Side-chain replacements in a nanobody against a BrnT family toxin

The target is a BrnT family toxin from Pseudomonadota, possibly a single domain of the full protein.

Target sequence: MPKIDYGHTTFEWDDAKNASNKLKHKVSFEAALTVFFDQNHLTQTDFVKDAEQRWRTIGMAENTLILFIGHLVYDDDGTEVIRIITARKATAHERKEYYGNH

Starting nanobody sequence: EVQLQESGGGLVQAGGSLRLSCAASGRTSSLGAMGWFRQAPGKEREFVAEINLGDDATYYADSVKGRFTISRDNAKNTVYLQMNSLKPEDTAVYYCAAKNILSNTWAYWGQGTQVTVSS

Folding the sequences together gives this model.
Amino acid sequence: MPKIDYGHTTFEWDDAKNASNKLKHKVSFEAALTVFFDQNHLTQTDFVKDAEQRWRTIGMAENTLILFIGHLVYDDDGTEVIRIITARKATAHERKEYYGNH
Amino acid sequence: EVQLQESGGGLVQAGGSLRLSCAASGRTSSLGAMGWFRQAPGKEREFVAEINLGDDATYYADSVKGRFTISRDNAKNTVYLQMNSLKPEDTAVYYCAAKNILSNTWAYWGQGTQVTVSS
């Protein structure tokens, strides 16, 4: 799976999952990764599946939408990698959480 | 983890200029932003400037807008603070800081460099 560098951070995703996410949620992972550079983004642990910690991040993408992102974080030979699993528009509750934090 | 090393501080006359540098080393892939804070004697540390490492967006404290410019050299993991039109009230220890991308908190700090502006 090819890795994508943006700023100092390395991202990756399954291309088929990106395509299905675009169809289902109308959000590309290319747009979603910009949320991690929102000055006000919120990142929290979400749940563990198959001994892997899943994370949730809520924030504003460059296109000004508030997004929810489900992702993994792992170390690849000293480099932190963020793997995007799903991305969608934030719900009303999630937007309230985002704005109430800043 | 991440180490930050400031340089470029010193003594300068009011109206003068200085350029601070901050080199980051270690696990720099965990960084989302870098910036500068300052602390004058007897005062709390205050935000000065920030640069977003994703899109290079910059943010400044009101007290330095138009006088200070933050920039970076992506190839060297180095951030700069160009300080122009310096005033005696800019006298402080200046700290480089880096924001952890996941927690979105200023998790890493340099040792500081003294800037003294004489009138």

The site on the target combines a loop bearing His8, the helical pair Phe36 and Phe37, a polar loop running through Gln39 and His41, and strand residues including Thr9, Thr43, Val73, Glu80 and Ile82. Nanobody positions are numbered sequentially, without an antibody numbering scheme. All structures and binding effects described here are inferred by computation, not observed. Each variant is built from, and compared with, the best design so far, called the baseline.

1. L53F/Y59F/L102W changes two residues in CDR2 and one in CDR3. Leu53 rests against target His8 and Tyr59 against target Gln39, while Leu102 lies on target Thr43, Val73 and Ile82 and hydrogen bonds to Thr43 through its backbone. Introduced into this binder, the set is predicted to be a large setback. The model finds no dependable way to dock it. Tryptophan may be too bulky for the strand surface, but the blame cannot be assigned to one replacement.

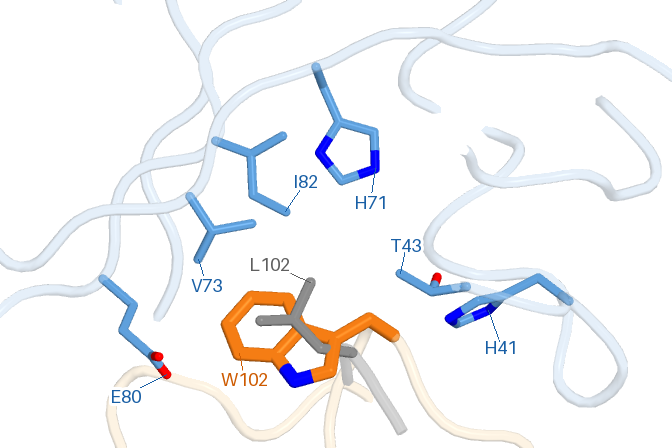
L102W is shown near target Thr43, Val73 and Ile82, with the old side chain gray, the new one orange and target residues blue. Here and below, any dashes link polar atoms that lie close in one sampled model; the discussion ignores those that don't recur across predictions.

2. K99A shortens a CDR3 lysine that only grazes target Gln39. It is likely, relative to the baseline, to be strongly detrimental to binding. No reliable complex emerges, which so light a contact does not explain. The lysine may help shape CDR3 or supply useful charge beside a rather acidic site.

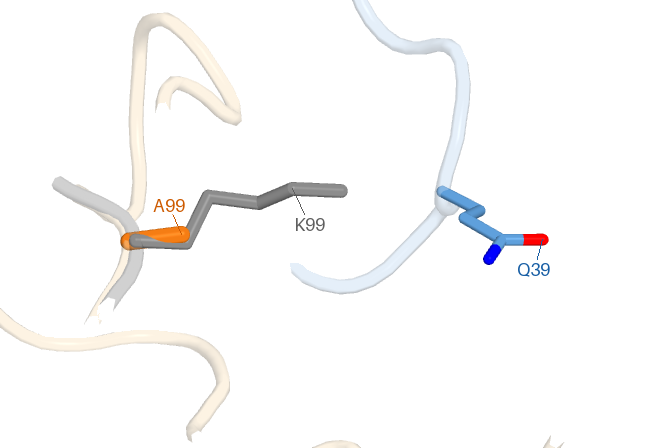
K99A is shown with target Gln39, the variant overlaid on the earlier design's pose.

3. L53F, by itself, puts an aromatic ring in place of the leucine touching target His8. The variant is predicted to outperform the baseline and takes its place. Phe53 keeps the same partner, and its broader nonpolar surface may cover the histidine better. The loss in variant 1 therefore probably involves Y59F, L102W or the combination.

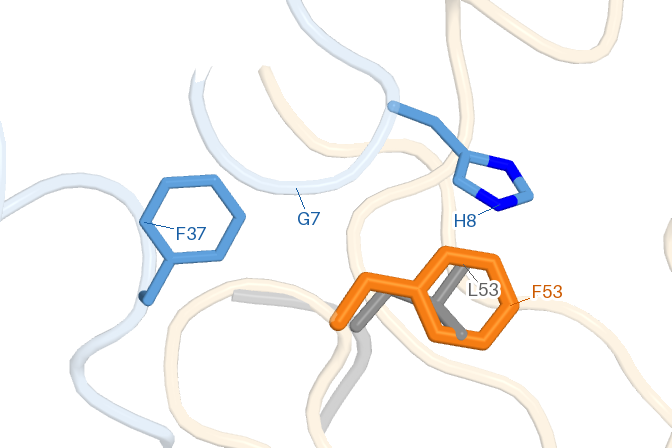
L53F is shown with target Gly7, His8 and Phe37.

4. G32S adds a small side chain to a CDR1 glycine that just brushes target Phe37. Once it is introduced, the nanobody becomes a tighter binder in the prediction, and G32S is carried forward. Ser32 now nestles against Phe37. Binder Arg27 gains a salt bridge to target Glu80, the backbone of binder Gly54 bonds to target Tyr6, and binder Ile101 takes over from Leu102 in touching target Ile82. Serine plausibly fills a small gap and restrains the loop.

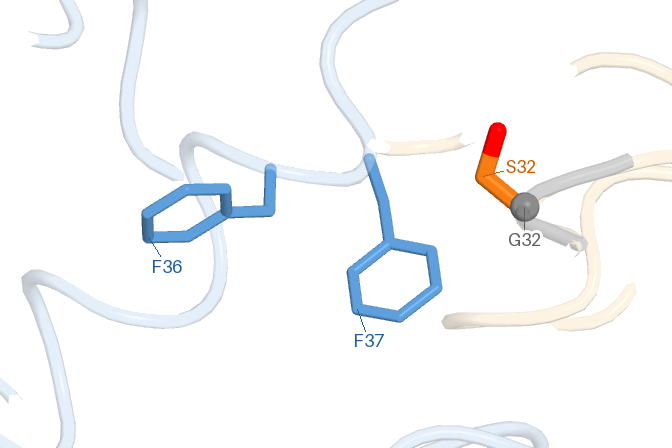
G32S is shown with target Phe36 and Phe37.

5. F53M exchanges the ring resting on target His8 for a flexible, sulfur-containing chain. In this binder, the replacement is a large predicted setback. The variant has no trustworthy docked arrangement, so there are no new contacts to explain the result. It speaks only to methionine among these particular neighbors.

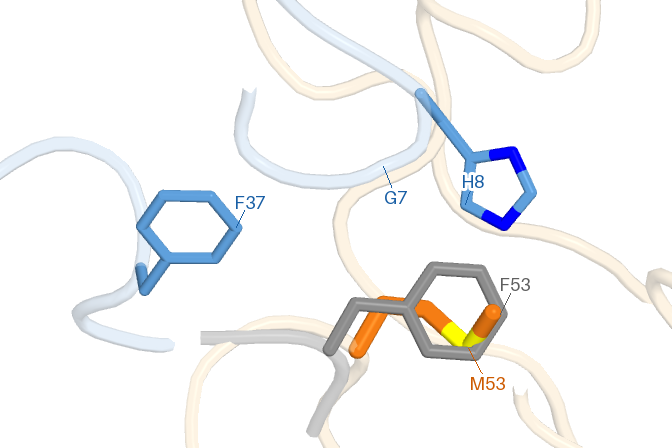
F53M is shown with target Gly7, His8 and Phe37.

6. S29T/S32G/N52R alters CDR1 and CDR2. Ser29 hydrogen bonds with target Thr9 and the backbone of target Glu80, Ser32 leans on target Phe37, and Asn52 bonds to the backbone of that same phenylalanine. Relative to the baseline, the set is expected to be very harmful to binding. Its placement on the target becomes uncertain. S32G undoes an earlier gain, and arginine may be too long for the bond asparagine makes, though neither effect is isolated here.

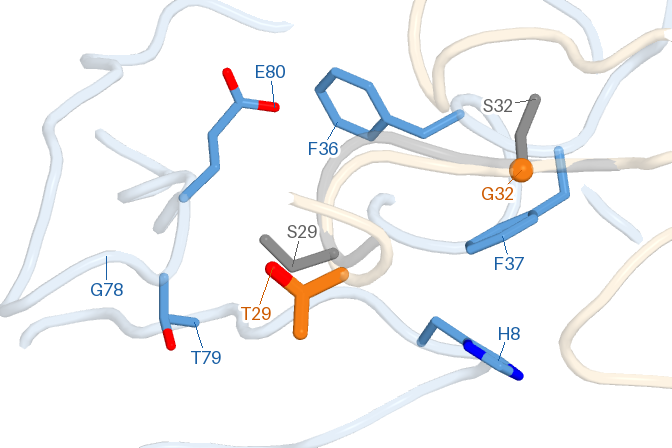
S29T and S32G are shown near target Phe37 and Glu80, overlaid on the earlier design's pose.

7. R27M/K99R/I101W involves CDR1 and CDR3. Arg27 forms salt bridges with target Asp75 and Glu80, and Lys99 skims target Gln39. Ile101 sits among target Thr9, Phe36, Phe37 and Ile82, with its backbone bonded to target His41. The variant falls far short of the baseline in the prediction, and no convincing complex forms. Methionine cannot make salt bridges and tryptophan may overfill the hydrophobic patch, so several causes are possible.

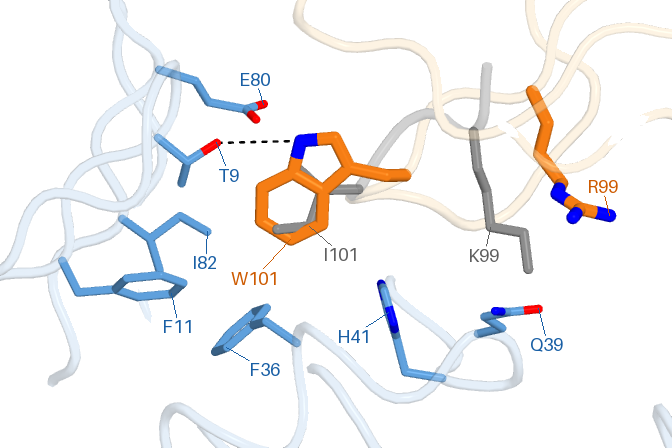
I101W and K99R are shown near target Thr9, Phe36, Gln39 and His41.

8. L31Y/F53M/Y59V changes a CDR1 leucine that lightly touches target His8 and Thr9, along with Phe53 against target His8 and Tyr59 against target Gln39. With these replacements, the nanobody is predicted to bind more tightly, and all three enter the baseline. Met53 reaches both His8 and Phe37 of the target, Tyr31 only skirts target Gly7, Thr9 and Phe37, and Val59 has no lasting contact. CDR1 also changes its grip: Ser30 engages target Thr9 and Glu80 in place of Ser29, and Arg27 gives up its bridge to Glu80. Since F53M alone fares badly, its value evidently depends on the accompanying replacements, and none can take sole credit.

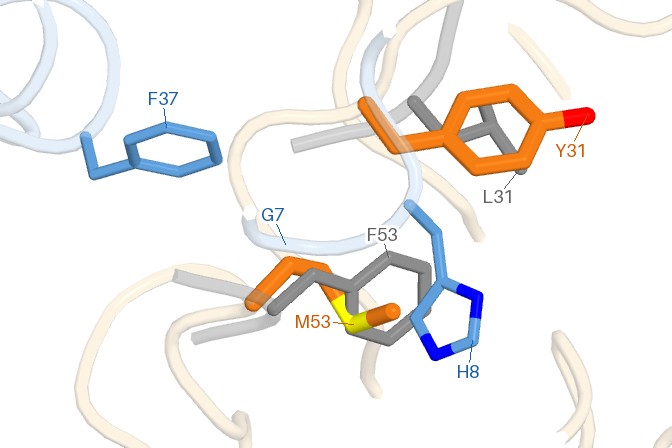
F53M and L31Y are shown with target Gly7, His8 and Phe37.

9. D56G/S103T/N104T replaces Asp56 in CDR2 and Ser103 in CDR3, neither in steady contact with the target, and Asn104, which lies against target His41 and hydrogen bonds to the backbone of target Gln39 and His41. Introduced together, they are a predicted setback for binding. Thr104 still touches His41 but loses the hydrogen bonds, while Gly56 and Thr103 remain unengaged. Binder Ser32 gains a bond to target Gln39, but binder Met53 and Arg72 let go of target His8. Threonine is probably a poor substitute for the asparagine amide.

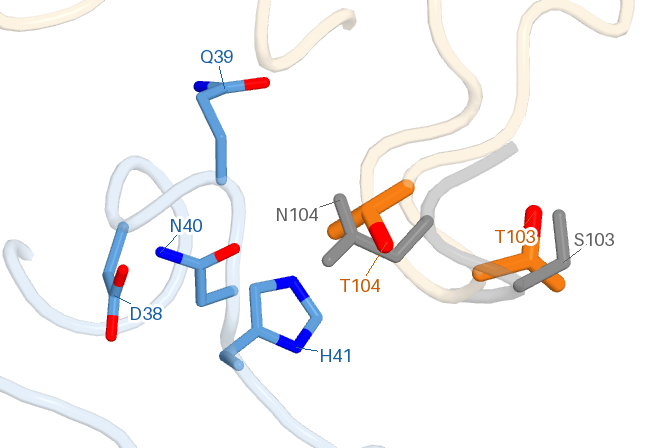
N104T and S103T are shown with the target loop from Asp38 to His41.

10. D56G/N104T/T105R again changes the unengaged Asp56 and the Asn104 that holds the target's Gln39–His41 loop, now with Thr105, a CDR3 residue without a stable partner. The set is likely to be severely detrimental relative to the baseline. The model cannot settle on a binding mode. Losing the amide may contribute, as may placing a long, charged arginine next to it.

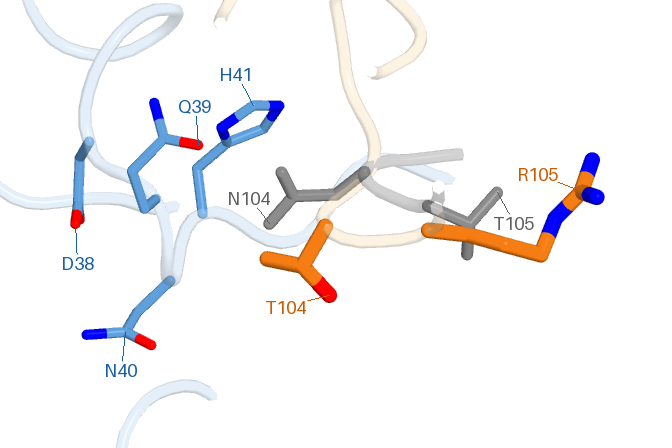
N104T and T105R are shown near target Gln39 and His41, overlaid on the earlier design's pose.

11. S103T/N104T/T105R changes consecutive CDR3 residues, of which only Asn104 steadily contacts the target, at Gln39 and His41. This variant is computed to underperform the baseline by a wide margin. Its docking is also unreliable. It shares N104T and T105R with variant 10, so D56G is not needed for a loss of this size.

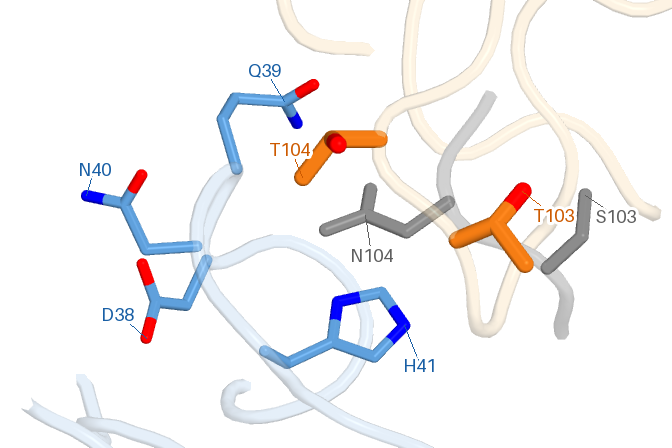
N104T and S103T are shown near target Gln39 and His41, overlaid on the earlier design's pose.

12. N104T alone exchanges the amide bonded to the backbone of target Gln39 and His41 for a shorter, branched side chain with a hydroxyl. Once it is introduced, the nanobody becomes a much weaker binder in the model, with no credible docked structure. The replacement is thus sufficient for a large loss, probably because threonine lacks the reach and the paired donor and acceptor of asparagine. Why variant 9 suffers less is unclear.

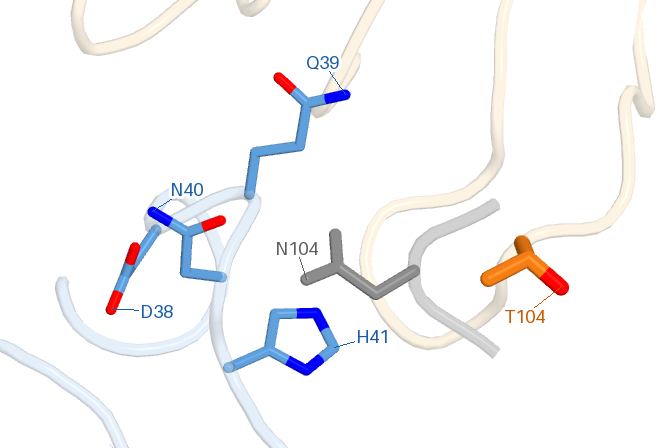
N104T is shown with target Asp38, Gln39, Asn40 and His41.

13. N100D adds negative charge at a CDR3 position with no persistent target contact. Introduced into this binder, it is predicted to be roughly neutral, and the baseline stays. Asp100 lies near the like charge of target Glu80, and binder Arg72 loses its bond to target His8. Neither costs much, perhaps because water screens the repulsion and that bond is dispensable.

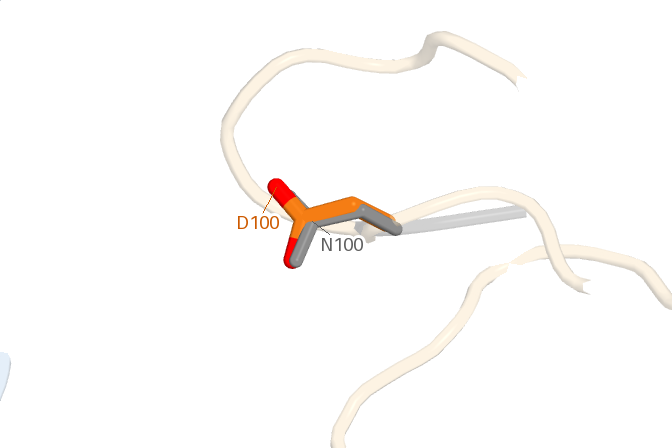
N100D is shown, with no target residue close enough to draw.

14. D56G removes a CDR2 side chain that has no regular partner on the target. It is likely, relative to the baseline, to be about neutral for binding, and is not kept. Gly56 makes no steady contact either, as suits a position outside the interface. The bond from binder Arg72 to target His8 again disappears, so its loss probably does not explain variant 9.

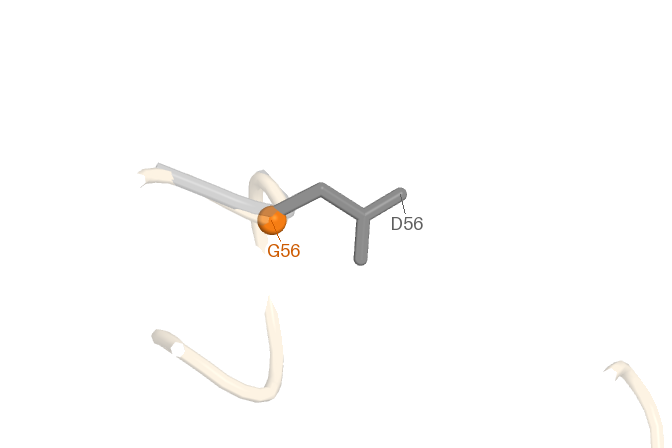
D56G is shown, with no target residue near enough to appear.

15. N100D/N104T/T105R changes the unengaged Asn100 and Thr105 together with Asn104, the partner of target Gln39 and His41. The predicted standing of this variant is far below the baseline. No well-defined complex results. N100D is tolerated alone while N104T is not, making the latter the simplest explanation; the effect of T105R remains unknown.

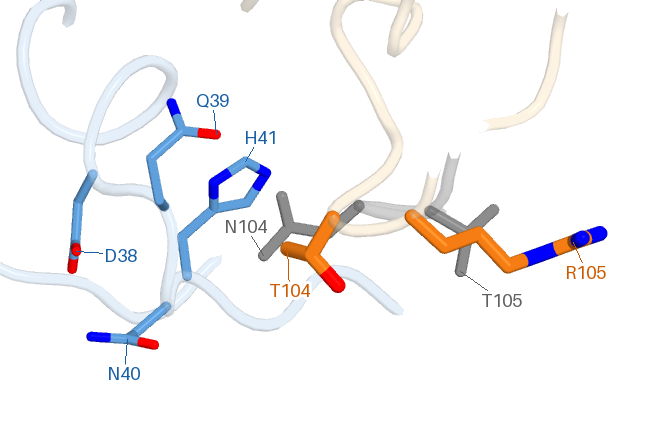
N104T and T105R are shown beside target Asp38 to His41, overlaid on the earlier design's pose.

16. I101F enlarges the CDR3 residue that fits against target Thr9, Phe36 and Phe37 and bonds through its backbone to target His41. With it, the nanobody is expected to become a far weaker binder. Phe101 keeps those contacts and adds target Tyr6 and Phe11, but the whole binder shifts. Binder Val2 and Tyr31 meet target His8, and binder Ser29 meets target Tyr6, while Ser30 loses its hold on target Thr9 and Glu80. The ring apparently fits only by displacing the nanobody, so more contacts at one position need not mean a better interface.

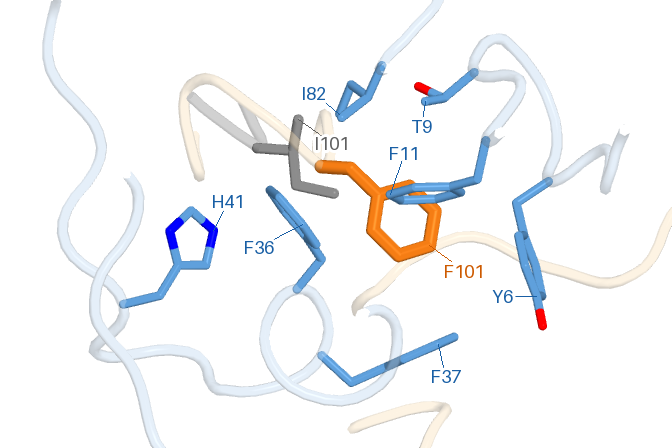
I101F is shown among target Tyr6, Thr9, Phe11, Phe36 and Phe37.

17. Y31L/L102F/N104D affects Tyr31, in glancing contact with target Gly7, Thr9 and Phe37; Leu102, lying on target Thr43 and Val73; and Asn104, bonded to the target's Gln39–His41 backbone. Together, the replacements are a major predicted setback. The model cannot place the variant with any assurance. Aspartate cannot donate hydrogen bonds as asparagine does, and phenylalanine may crowd the strands, but these possibilities cannot be separated from the return to Leu31.

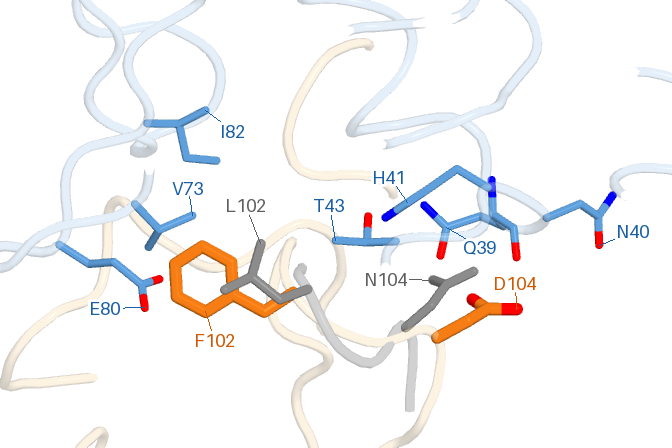
L102F and N104D are shown near target His41, Thr43 and Val73, overlaid on the earlier design's pose.

18. A33L enlarges a CDR1 alanine that scarcely reaches target Gln39. Relative to the baseline, it is likely to be highly detrimental to binding. Leu33 presses against Gln39, and the backbone of neighboring Ser32 loses its bond to that residue. Binder Met53 and Arg72 leave target His8, which binder Thr28 and Tyr31 now touch, and Tyr31 gains a backbone bond to target Thr9. A bulky nonpolar group beside the glutamine seems to disturb the surrounding fit.

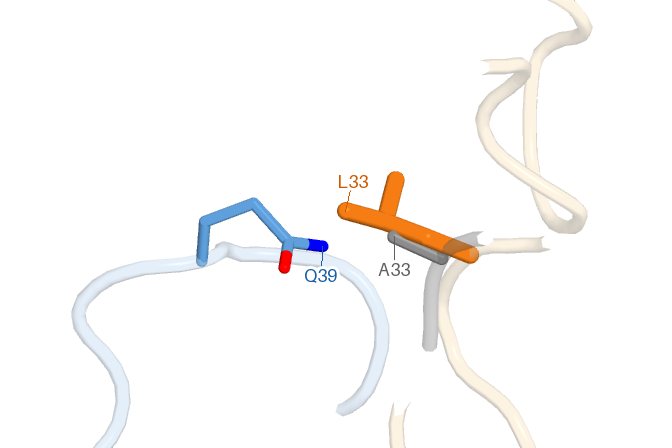
A33L is shown with target Gln39.

The best design overall is variant 8, which carries L31Y/G32S/L53M/Y59V relative to the start. It is predicted to bind far better than the starting nanobody, with a confidently modelled interface.

Final nanobody sequence: EVQLQESGGGLVQAGGSLRLSCAASGRTSSYSAMGWFRQAPGKEREFVAEINMGDDATVYADSVKGRFTISRDNAKNTVYLQMNSLKPEDTAVYYCAAKNILSNTWAYWGQGTQVTVSS

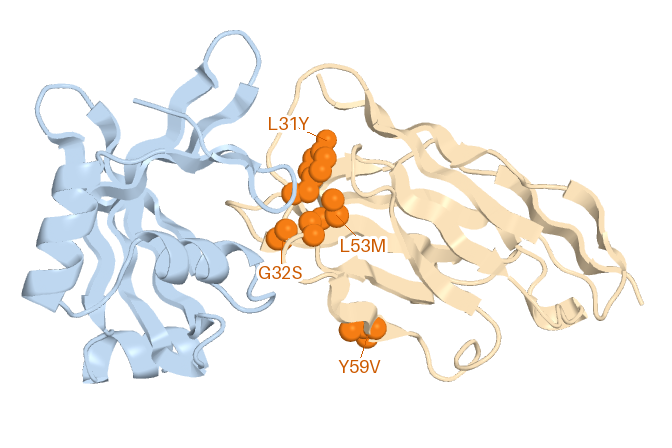
The final complex is shown with the target pale blue, the binder pale orange and the side chains that differ from the start as orange spheres.

For this target, the predictions favor medium-sized aliphatic side chains at the tip of CDR3: Ile101 against target Thr9, Phe36 and Phe37, and Leu102 against target Thr43 and Val73. Phenylalanine at 101 is harmful alone. Other aromatic replacements at these positions also appear in poor variants, though only in combination.

At the target's polar loop, the predictions favor the amide of Asn104, bonded to the backbone of Gln39 and His41, and Lys99, which hydrogen bonds to target Gln39 in the final model. Threonine at 104 and alanine at 99 are best avoided.

In CDR1, they favor small residues near target Phe37 and Gln39, with serine over glycine at 32 and alanine over leucine at 33. The final model also pairs binder Ser30 with target Glu80, binder Arg27 with target Asp75, and binder Asn52 with the backbone of target Phe37, although none of these is tested alone. Position 53 suits a hydrophobic side chain against target His8, either phenylalanine or, in the company of Tyr31 and Val59, methionine. Positions 56 and 100 tolerate the replacements tried without benefit. Overall, the predictions favor filling small gaps while preserving hydrogen bonds to the target backbone, and avoiding bulk that pushes the loops out of place.